User: The target is a type II toxin-antitoxin system toxin of the YafQ family, from Pseudomonas. Its sequence is: MAIYRFSANNSDWCYVGDPYLTLTFVWEYLTLLKIQDTPQFIADFKAQLAAGEDPAPFIEVIQCLEKQLPLPIQHCDNPLAGTGRWCCRISHDWWMIYKADPVAGTITLEQTGSNQYLFE
The binder is a nanobody, and the starting design reads: QVQLQESGGGLVAAGGSLRLSCAASGNPSWLNYMGWYRQAPGKERELVASISGRGRTNYADSVKGRFTISRDNAKNTVYLAMASLKPEDTAVYYCAAAFNFRSDGGYLGESEYFYWGQGTQVTVSS

Modelled complex:
Amino acid sequence: MAIYRFSANNSDWCYVGDPYLTLTFVWEYLTLLKIQDTPQFIADFKAQLAAGEDPAPFIEVIQCLEKQLPLPIQHCDNPLAGTGRWCCRISHDWWMIYKADPVAGTITLEQTGSNQYLFE
Amino acid sequence: QVQLQESGGGLVAAGGSLRLSCAASGNPSWLNYMGWYRQAPGKERELVASISGRGRTNYADSVKGRFTISRDNAKNTVYLAMASLKPEDTAVYYCAAAFNFRSDGGYLGESEYFYWGQGTQVTVSS
């Protein structure tokens, strides 16, 4: 599968992907990936909750990642080339960085927060 | 915003029983991990019991066989039934809640909980 990193106007990400890949993922998920976390992710997530962010979009994203389903377009999932790491949008200014390891069958949640917090 | 409210604390004689309740409000249904902690004066806060969304429980060695954690998902409430109480059980009891991200269902440590109640005092007289 190829998921593209795309930045349309510096502040918003939109999915620009292959519709065929989306349909393929729905029919080819055979195993659940193991979700793991890090102390940094836990601290980041608690900060987002304290800031009043709604956790529902995050739960949706995690369910897709666990089932190896393509993320809905509002989540703008993008690989970081050559690293096994991904950046996706949870909600307006709430992003997540995670690492996918297909050999181990794991998703490791590494960081989450605003664009400024994560990339500046 | 999720809020947790403990109730059921009080004064009880050694050998007695109490049942603590923790009611969650503020859209708590996405939370899948709940726990009870306690803190005696001058001591660090410690785990008493925890329960996952699927019902897997964990107990501190000091309370095994005497305390039972349970949950009622329809009421968004978690309970701690305490029996055979000892003076050593005297503490402020806190309810805590989180979402366990780990697919393997591993236990959460204290720093991994997102929400805490204000606590309820349990005093066991000799």
């Amino acid at each position: 599968m190829a998921i593209y990193r795309f930045s349309a106007n510096n502040s918003d990400w939109c999915y620009v992907g292959d519709p065929y890949l989306t349909l393929t993922f729905v029919w080819e998920y055979l195993t659940l990936l193991k979700i793991q976390d890090t102390p940094q992710f836990i601290a980041d997530f608690k900060a987002q909750l304290a800031a009043g962010e709604d956790p529902a979009p995050f739960i949706e994203v995690i369910q897709c990642l666990e089932k190896q389903l393509p993320l809905p377009i509002q989540h703008c999932d993008n690989p970081l080339a050559g690293t096994g790491r991904w950046c996706c949008r949870i909600s307006h200014d709430w992003w997540m960085i995670y690492k996918a390891d297909p050999v181990a069958g794991t998703i490791t949640l590494e960081q989450t927060g605003s664009n400024q917090y994560l990339f500046e | 915003q999720v809020q947790l409210q403990e109730s059921g604390g009080g004064l009880v004689a050694a050998g007695g029983s109490l049942r603590l309740s923790c009611a969650a409000s503020g859209n708590p249904s996405w939370l899948n991990y709940m726990g009870w902690y306690r803190q005696a004066p001058g001591k660090e806060r410690e785990l008493v019991a925890s329960i996952s969304g699927r019902g897997r429980t964990n107990y501190a060695d000091s309370v095994k066989g005497r305390f039972t954690i349970s949950r009622d998902n329809a009421k968004n409430t978690v309970y701690l039934a305490m029996a055979s109480l000892k003076p050593e059980d005297t503490a402020v009891y806190y309810c805590a809640a989180a979402f366990n991200f780990r697919s393997d269902g591993g236990y959460l440590g204290e720093s991994e909980y997102f929400y805490w109640g204000q606590g309820t005092q349990v005093t066991v007289s000799s």
Every structure and outcome discussed here comes from computation, not from a binding measurement. Take S103Y first. What does S103 do, and what happens when it becomes tyrosine?

Expert: Counting straight along each chain, S103 sits in the binder's CDR3. It lies against the target's K34, pairs backbone to backbone with I35 on the same strand, and uses its side chain to hydrogen-bond both the backbone of I35 and the acidic E66 on a helix. With tyrosine, computed binding goes down sharply. The model no longer places the binder with confidence, so there are no new contacts to read. A likely reason is size: a large aromatic ring replaces a small polar group that was in close contact with the target.

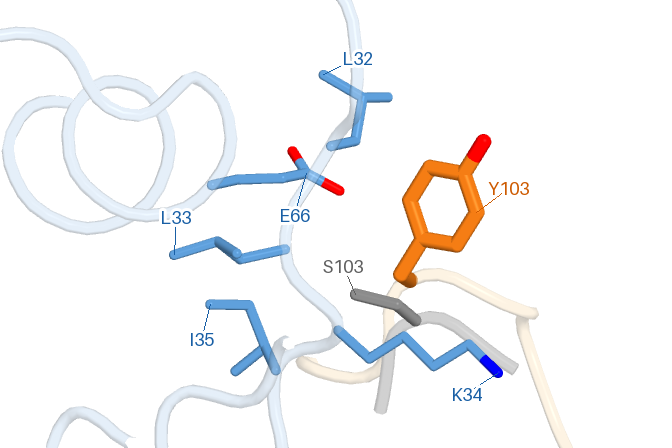
Close-up of S103Y, with the old side chain in gray, the new one in orange and the target's L32, L33, K34, I35 and E66 in blue. In every panel, a dashed line is a polar contact in that particular model; the description keeps to bonds found in a majority of the models.

User: The next mutation is W30V, in CDR1. What is the tryptophan touching?

Expert: W30 rests on a greasy patch of the target made by F45, L49 and P55, all in helices. Valine is also hydrophobic, but much smaller. Computed binding goes down sharply, and again the pose can't be trusted. Valine probably offers too little surface to cover what the broad tryptophan ring covered. The baseline is still the starting design.

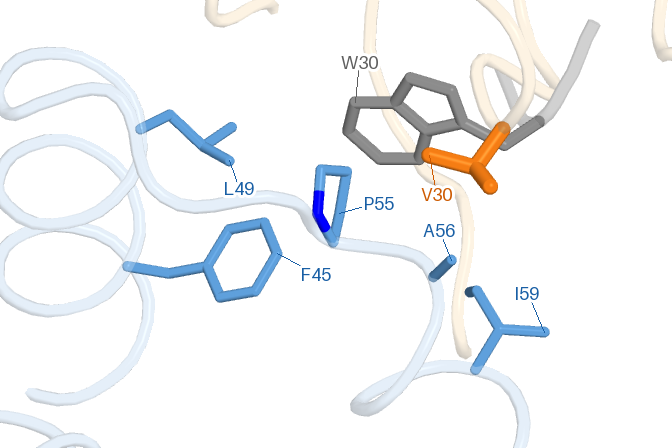
Close-up of W30V, showing the target's F45, L49, P55, A56 and I59.

User: Now R102L, back in CDR3. What is at stake there?

Expert: A charge pair. The binder's R102 lies along the target's D37, a strand residue, and forms a salt bridge with it. Leucine is of moderate size but uncharged. Computed binding goes down, though less steeply than in the two previous rounds. The binder settles into a different pose, where L102 touches the target's K46 instead of D37. Losing the positive charge opposite D37 is the likely cause, although the shifted pose makes it hard to isolate.

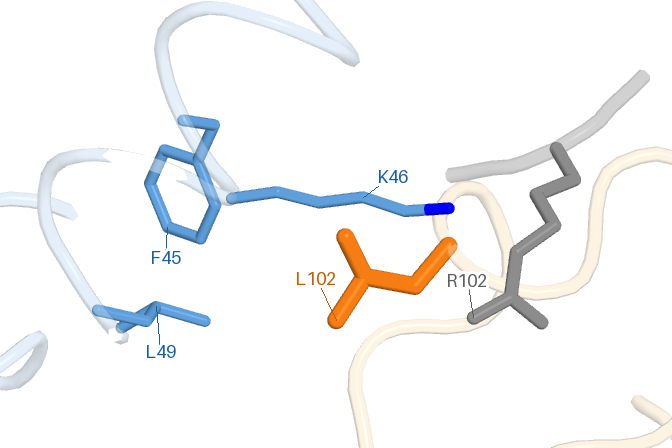
Close-up of R102L, with the old binder laid onto the new pose and the target's F45, K46 and L49 drawn.

User: The baseline hasn't moved, then. What about F101N?

Expert: F101, also in CDR3, reaches into a largely hydrophobic part of the target: F41, I42, F45 and F58 from helices and L109 from a strand, with D37 at its side. Asparagine swaps the aromatic ring for a small polar amide. Computed binding goes down sharply, and no reliable pose remains. The plausible reading is that a polar side chain is a poor replacement for a ring among so many greasy neighbors.

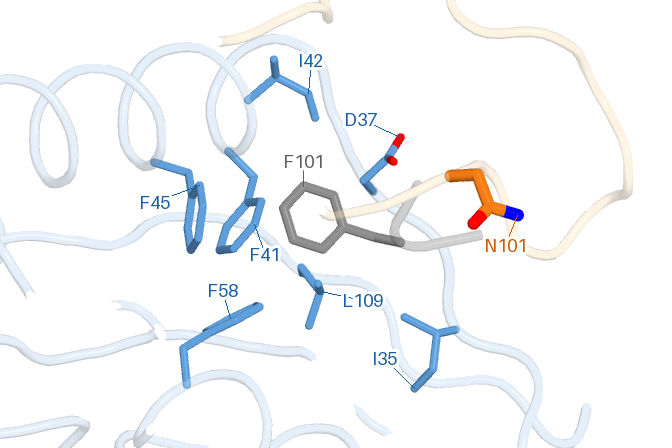
Close-up of F101N, with the variant laid onto the earlier design's pose and the target's I35, D37, F41, I42, F45, F58 and L109 drawn.

User: S111R is next. Does S111 use its side chain?

Expert: Not in any listed contact. S111 is a CDR3 residue whose backbone hydrogen-bonds to the target's K46, on a helix. The mutation puts a long, positively charged side chain there. Computed binding goes down sharply, and the model loses confidence in the placement. Arginine's bulk, or its positive charge close to the positive K46, may be to blame; this round can't separate the two.

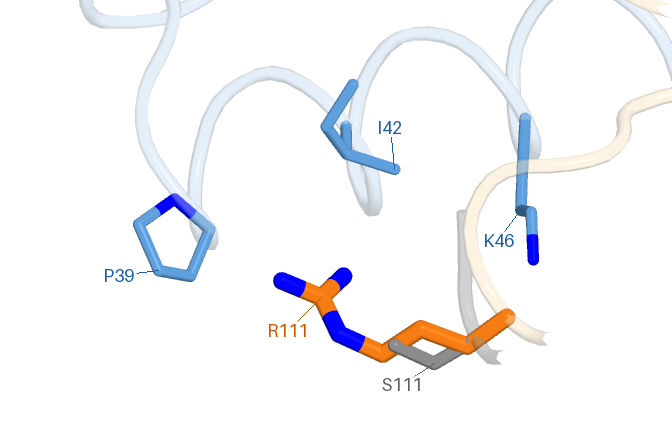
Close-up of S111R, showing the target's P39, I42 and K46.

User: Same position, same baseline: S111A. This one only trims the side chain.

Expert: Yes, it removes the serine's hydroxyl and leaves the backbone in place, so the question is whether that hydroxyl matters. Computed binding stays about level. A111 keeps the backbone hydrogen bond to K46, which probably explains why so little changes. With no gain, S111 stays in the baseline.

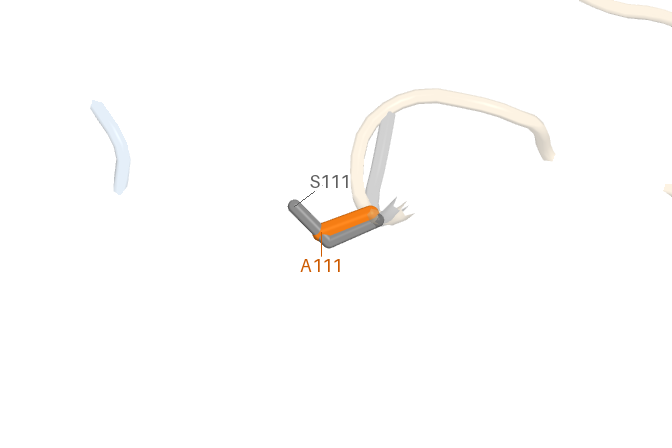
Close-up of S111A, where no target residue is close enough to be drawn.

User: Back to S103, this time S103L. How does leucine compare with what serine was doing?

Expert: Serine's side chain was hydrogen-bonding to the target's E66 and to the backbone of I35, while its own backbone paired with I35. Leucine is larger and can't form side-chain hydrogen bonds. Computed binding goes down sharply, without a dependable pose. The loss of polar character beside E66 is a reasonable explanation, but with no trustworthy contacts it remains a guess.

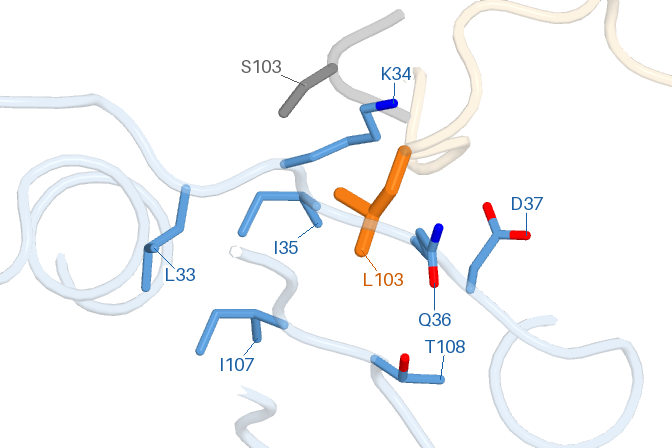
Close-up of S103L, with the variant laid onto the earlier design's pose and the target's L33, K34, I35, Q36, D37, I107 and T108 drawn.

User: And S103N? That is larger than serine too, but polar.

Expert: The contacts to preserve are the same: K34, the backbone of I35, and E66. Here computed binding goes up. N103 still hydrogen-bonds to E66 and to the backbone of I35, and its side chain now also bonds to the backbone of L33, in the neighboring loop. It lies against K34 and I35 as well. Asparagine's amide seems to keep the polar role while reaching a little further than serine's hydroxyl. S103N joins the baseline.

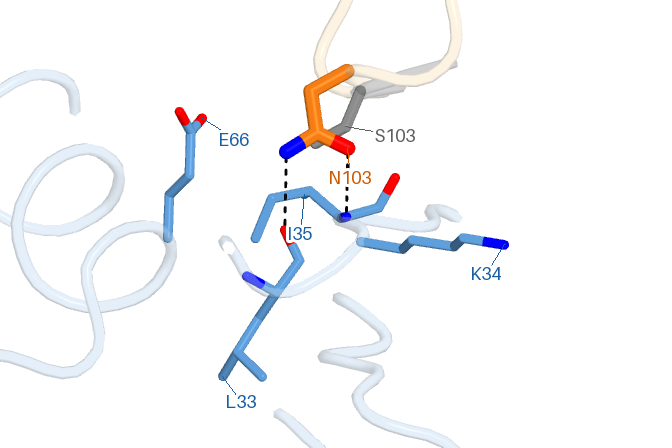
Close-up of S103N, showing the target's L33, K34, I35 and E66.

User: With N103 in place, F99Y comes next. Where does F99 sit?

Expert: It is near the start of CDR3, against the target's F58 and I59 on a helix. Tyrosine keeps the aromatic ring and adds a hydroxyl. Computed binding goes up again. The contacts don't clearly say why: Y99 still touches I59 but no longer F58, and its hydroxyl has no listed partner. Nearby, F101 picks up I62 and lets go of D37, a small shift that may contribute. The baseline now carries both N103 and Y99.

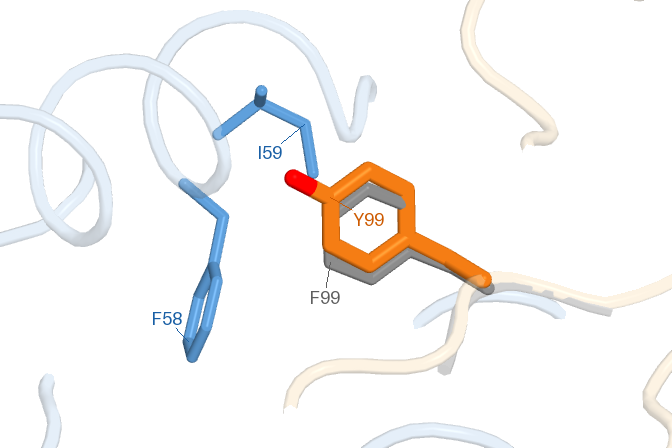
Close-up of F99Y, showing the target's F58 and I59.

User: Does position 99 need a ring at all? Y99I would test that.

Expert: It would, since isoleucine is hydrophobic but not aromatic, and Y99 leans on the greasy I59. Computed binding goes down sharply. Oddly, I99 touches more of the target than tyrosine did, adding F45 and P55 to I59. Meanwhile W30 gives up F45 and L49 and moves toward A56, while F101 drops I62 and returns to D37. The contacts at 99 alone don't explain the fall; loss of the ring, with the disturbance around W30, is a possible cause.

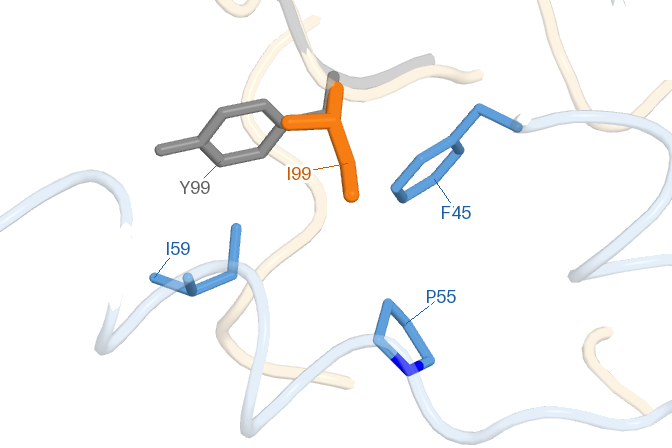
Close-up of Y99I, showing the target's F45, P55 and I59.

User: So Y99 stays. Now F101Y, which keeps the ring and adds a hydroxyl. What does F101 touch in this baseline?

Expert: F41, I42, F45, F58, I62 and L109 of the target, an almost wholly hydrophobic set. With tyrosine, computed binding goes down sharply. Y101 gains a hydrogen bond to D37 and touches I35, but it leaves F41, I42, F45 and I62. Elsewhere, W30 loses F45, R102 loses its packing against D37, and N103 loses K34. The added hydroxyl probably suits this greasy surface badly, and one new hydrogen bond doesn't make up for it.

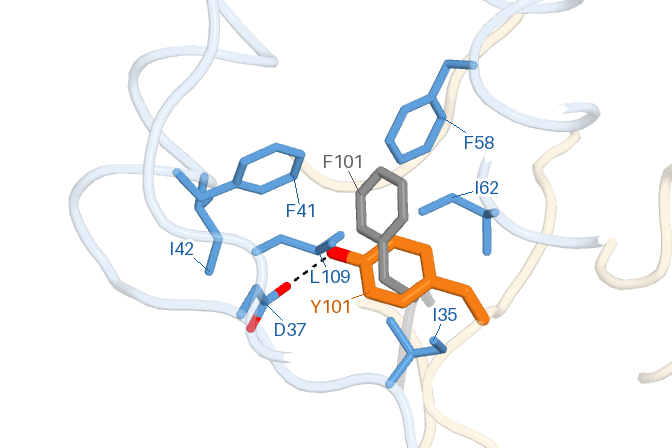
Close-up of F101Y, showing the target's I35, D37, F41, I42, F58, I62 and L109.

User: Back to 99 for Y99N, then. Asparagine helped at 103.

Expert: The surroundings differ, though. N103 sits beside a strand's backbone and an acid, whereas Y99's listed contact is the hydrophobic I59. Computed binding goes down sharply, and the pose becomes unreliable. Asparagine has neither the ring nor the greasy surface to rest on I59, which is the likely problem.

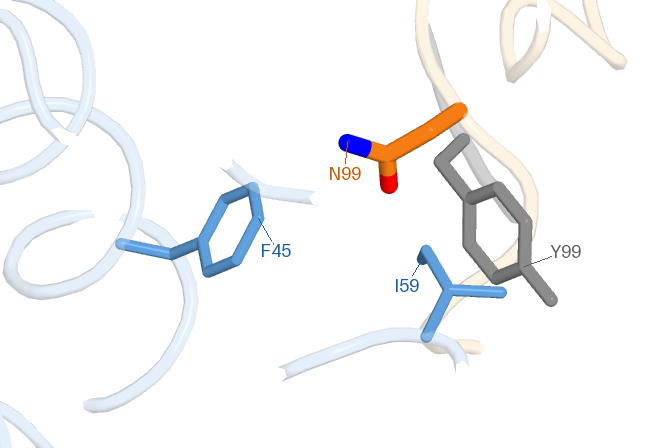
Close-up of Y99N, with the variant laid onto the earlier design's pose and the target's F45 and I59 drawn.

User: F101L is the next mutation. It stays hydrophobic, with no hydroxyl to hide.

Expert: That makes it a useful check on shape, because F101's neighbors (F41, I42, F45, F58, I62 and L109) are still the same. Computed binding goes down sharply, with no confident placement. Greasiness alone doesn't seem to be enough; leucine lacks the flat ring that phenylalanine lays among these residues.

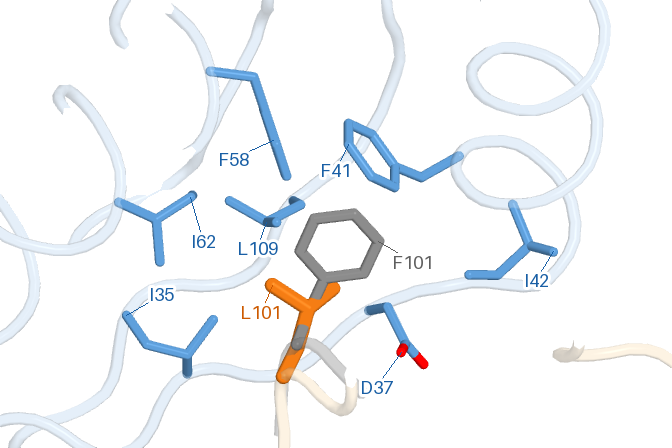
Close-up of F101L, showing the target's I35, D37, F41, I42, F58, I62 and L109.

User: F101N returns here, now on a baseline with N103 and Y99. Does the new background change the answer?

Expert: F101 has the same hydrophobic surroundings as in the last round, and asparagine is still small and polar. Computed binding goes down sharply, as it did on the starting design, and the pose is again uncertain. The two CDR3 changes don't rescue it, which fits the idea that a polar group is out of place here.

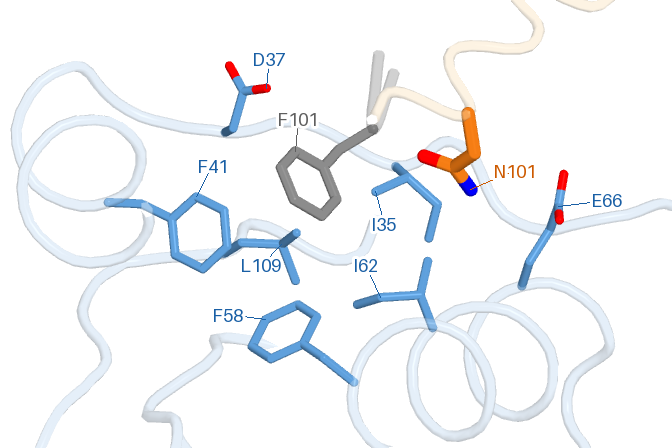
Close-up of F101N in the newer baseline, with the variant laid onto the earlier design's pose and the target's I35, D37, F41, F58, I62, E66 and L109 drawn.

User: And R102Y? Tyrosine could still reach D37.

Expert: R102 holds D37 through a salt bridge, so the test is whether a neutral side chain can stand in. Computed binding goes down sharply. Y102 does hydrogen-bond to D37 and also touches Q36, but the salt bridge is gone, and N103 loses its packing against E66. The missing positive charge is the likeliest reason, since leucine, also uncharged, did poorly here too.

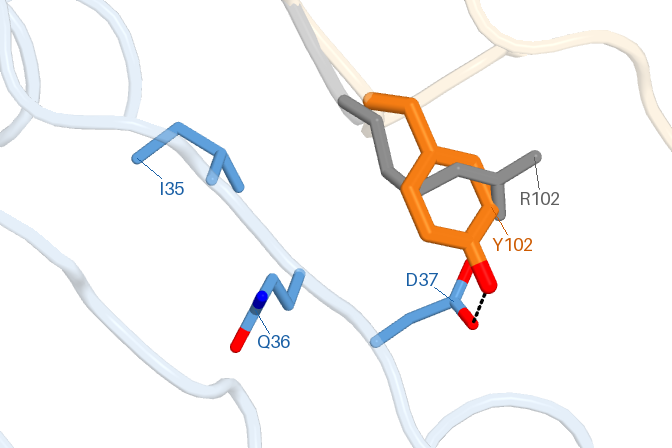
Close-up of R102Y, with the old binder laid onto the new pose and the target's I35, Q36 and D37 drawn.

User: Which design finishes on top?

Expert: The baseline with S103N and F99Y, predicted to bind better than the start. Its sequence is: QVQLQESGGGLVAAGGSLRLSCAASGNPSWLNYMGWYRQAPGKERELVASISGRGRTNYADSVKGRFTISRDNAKNTVYLAMASLKPEDTAVYYCAAAYNFRNDGGYLGESEYFYWGQGTQVTVSS

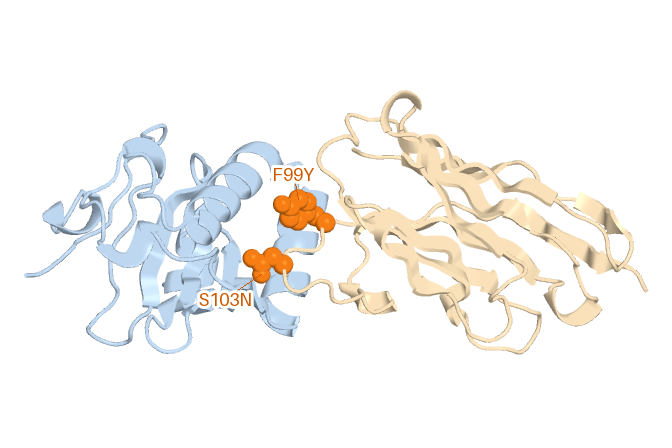
The whole final complex, with the target in pale blue, the binder in pale orange and the changed side chains, N103 and Y99, as orange spheres.

User: What, then, does this target want from a binder?

Expert: The predictions favor a hydrophobic, aromatic core flanked by well-placed polar contacts. At 101, they favor phenylalanine against F41, I42, F45, F58, I62 and L109; tyrosine, leucine and asparagine all fall sharply. At 30, a broad tryptophan over F45, L49 and P55 is favored over small valine. At 99, an aromatic ring near I59 does best, with tyrosine ahead of phenylalanine, though that comparison was made only with N103 present.

Around the core, position 103 favors a compact polar side chain that can bond to E66 and the strand backbone: asparagine over serine, with leucine and tyrosine to be avoided. Position 102 favors arginine's positive charge facing D37, and neither neutral replacement holds up. At 111, the backbone bond to K46 appears to matter more than the side chain, so small residues are tolerated and arginine is not.

F114, which lies on F45, K46 and L49, and Y113, whose backbone bonds to K46, also belong to the modelled interface, but no mutation tests them. Whether any of these designs binds in reality remains unknown.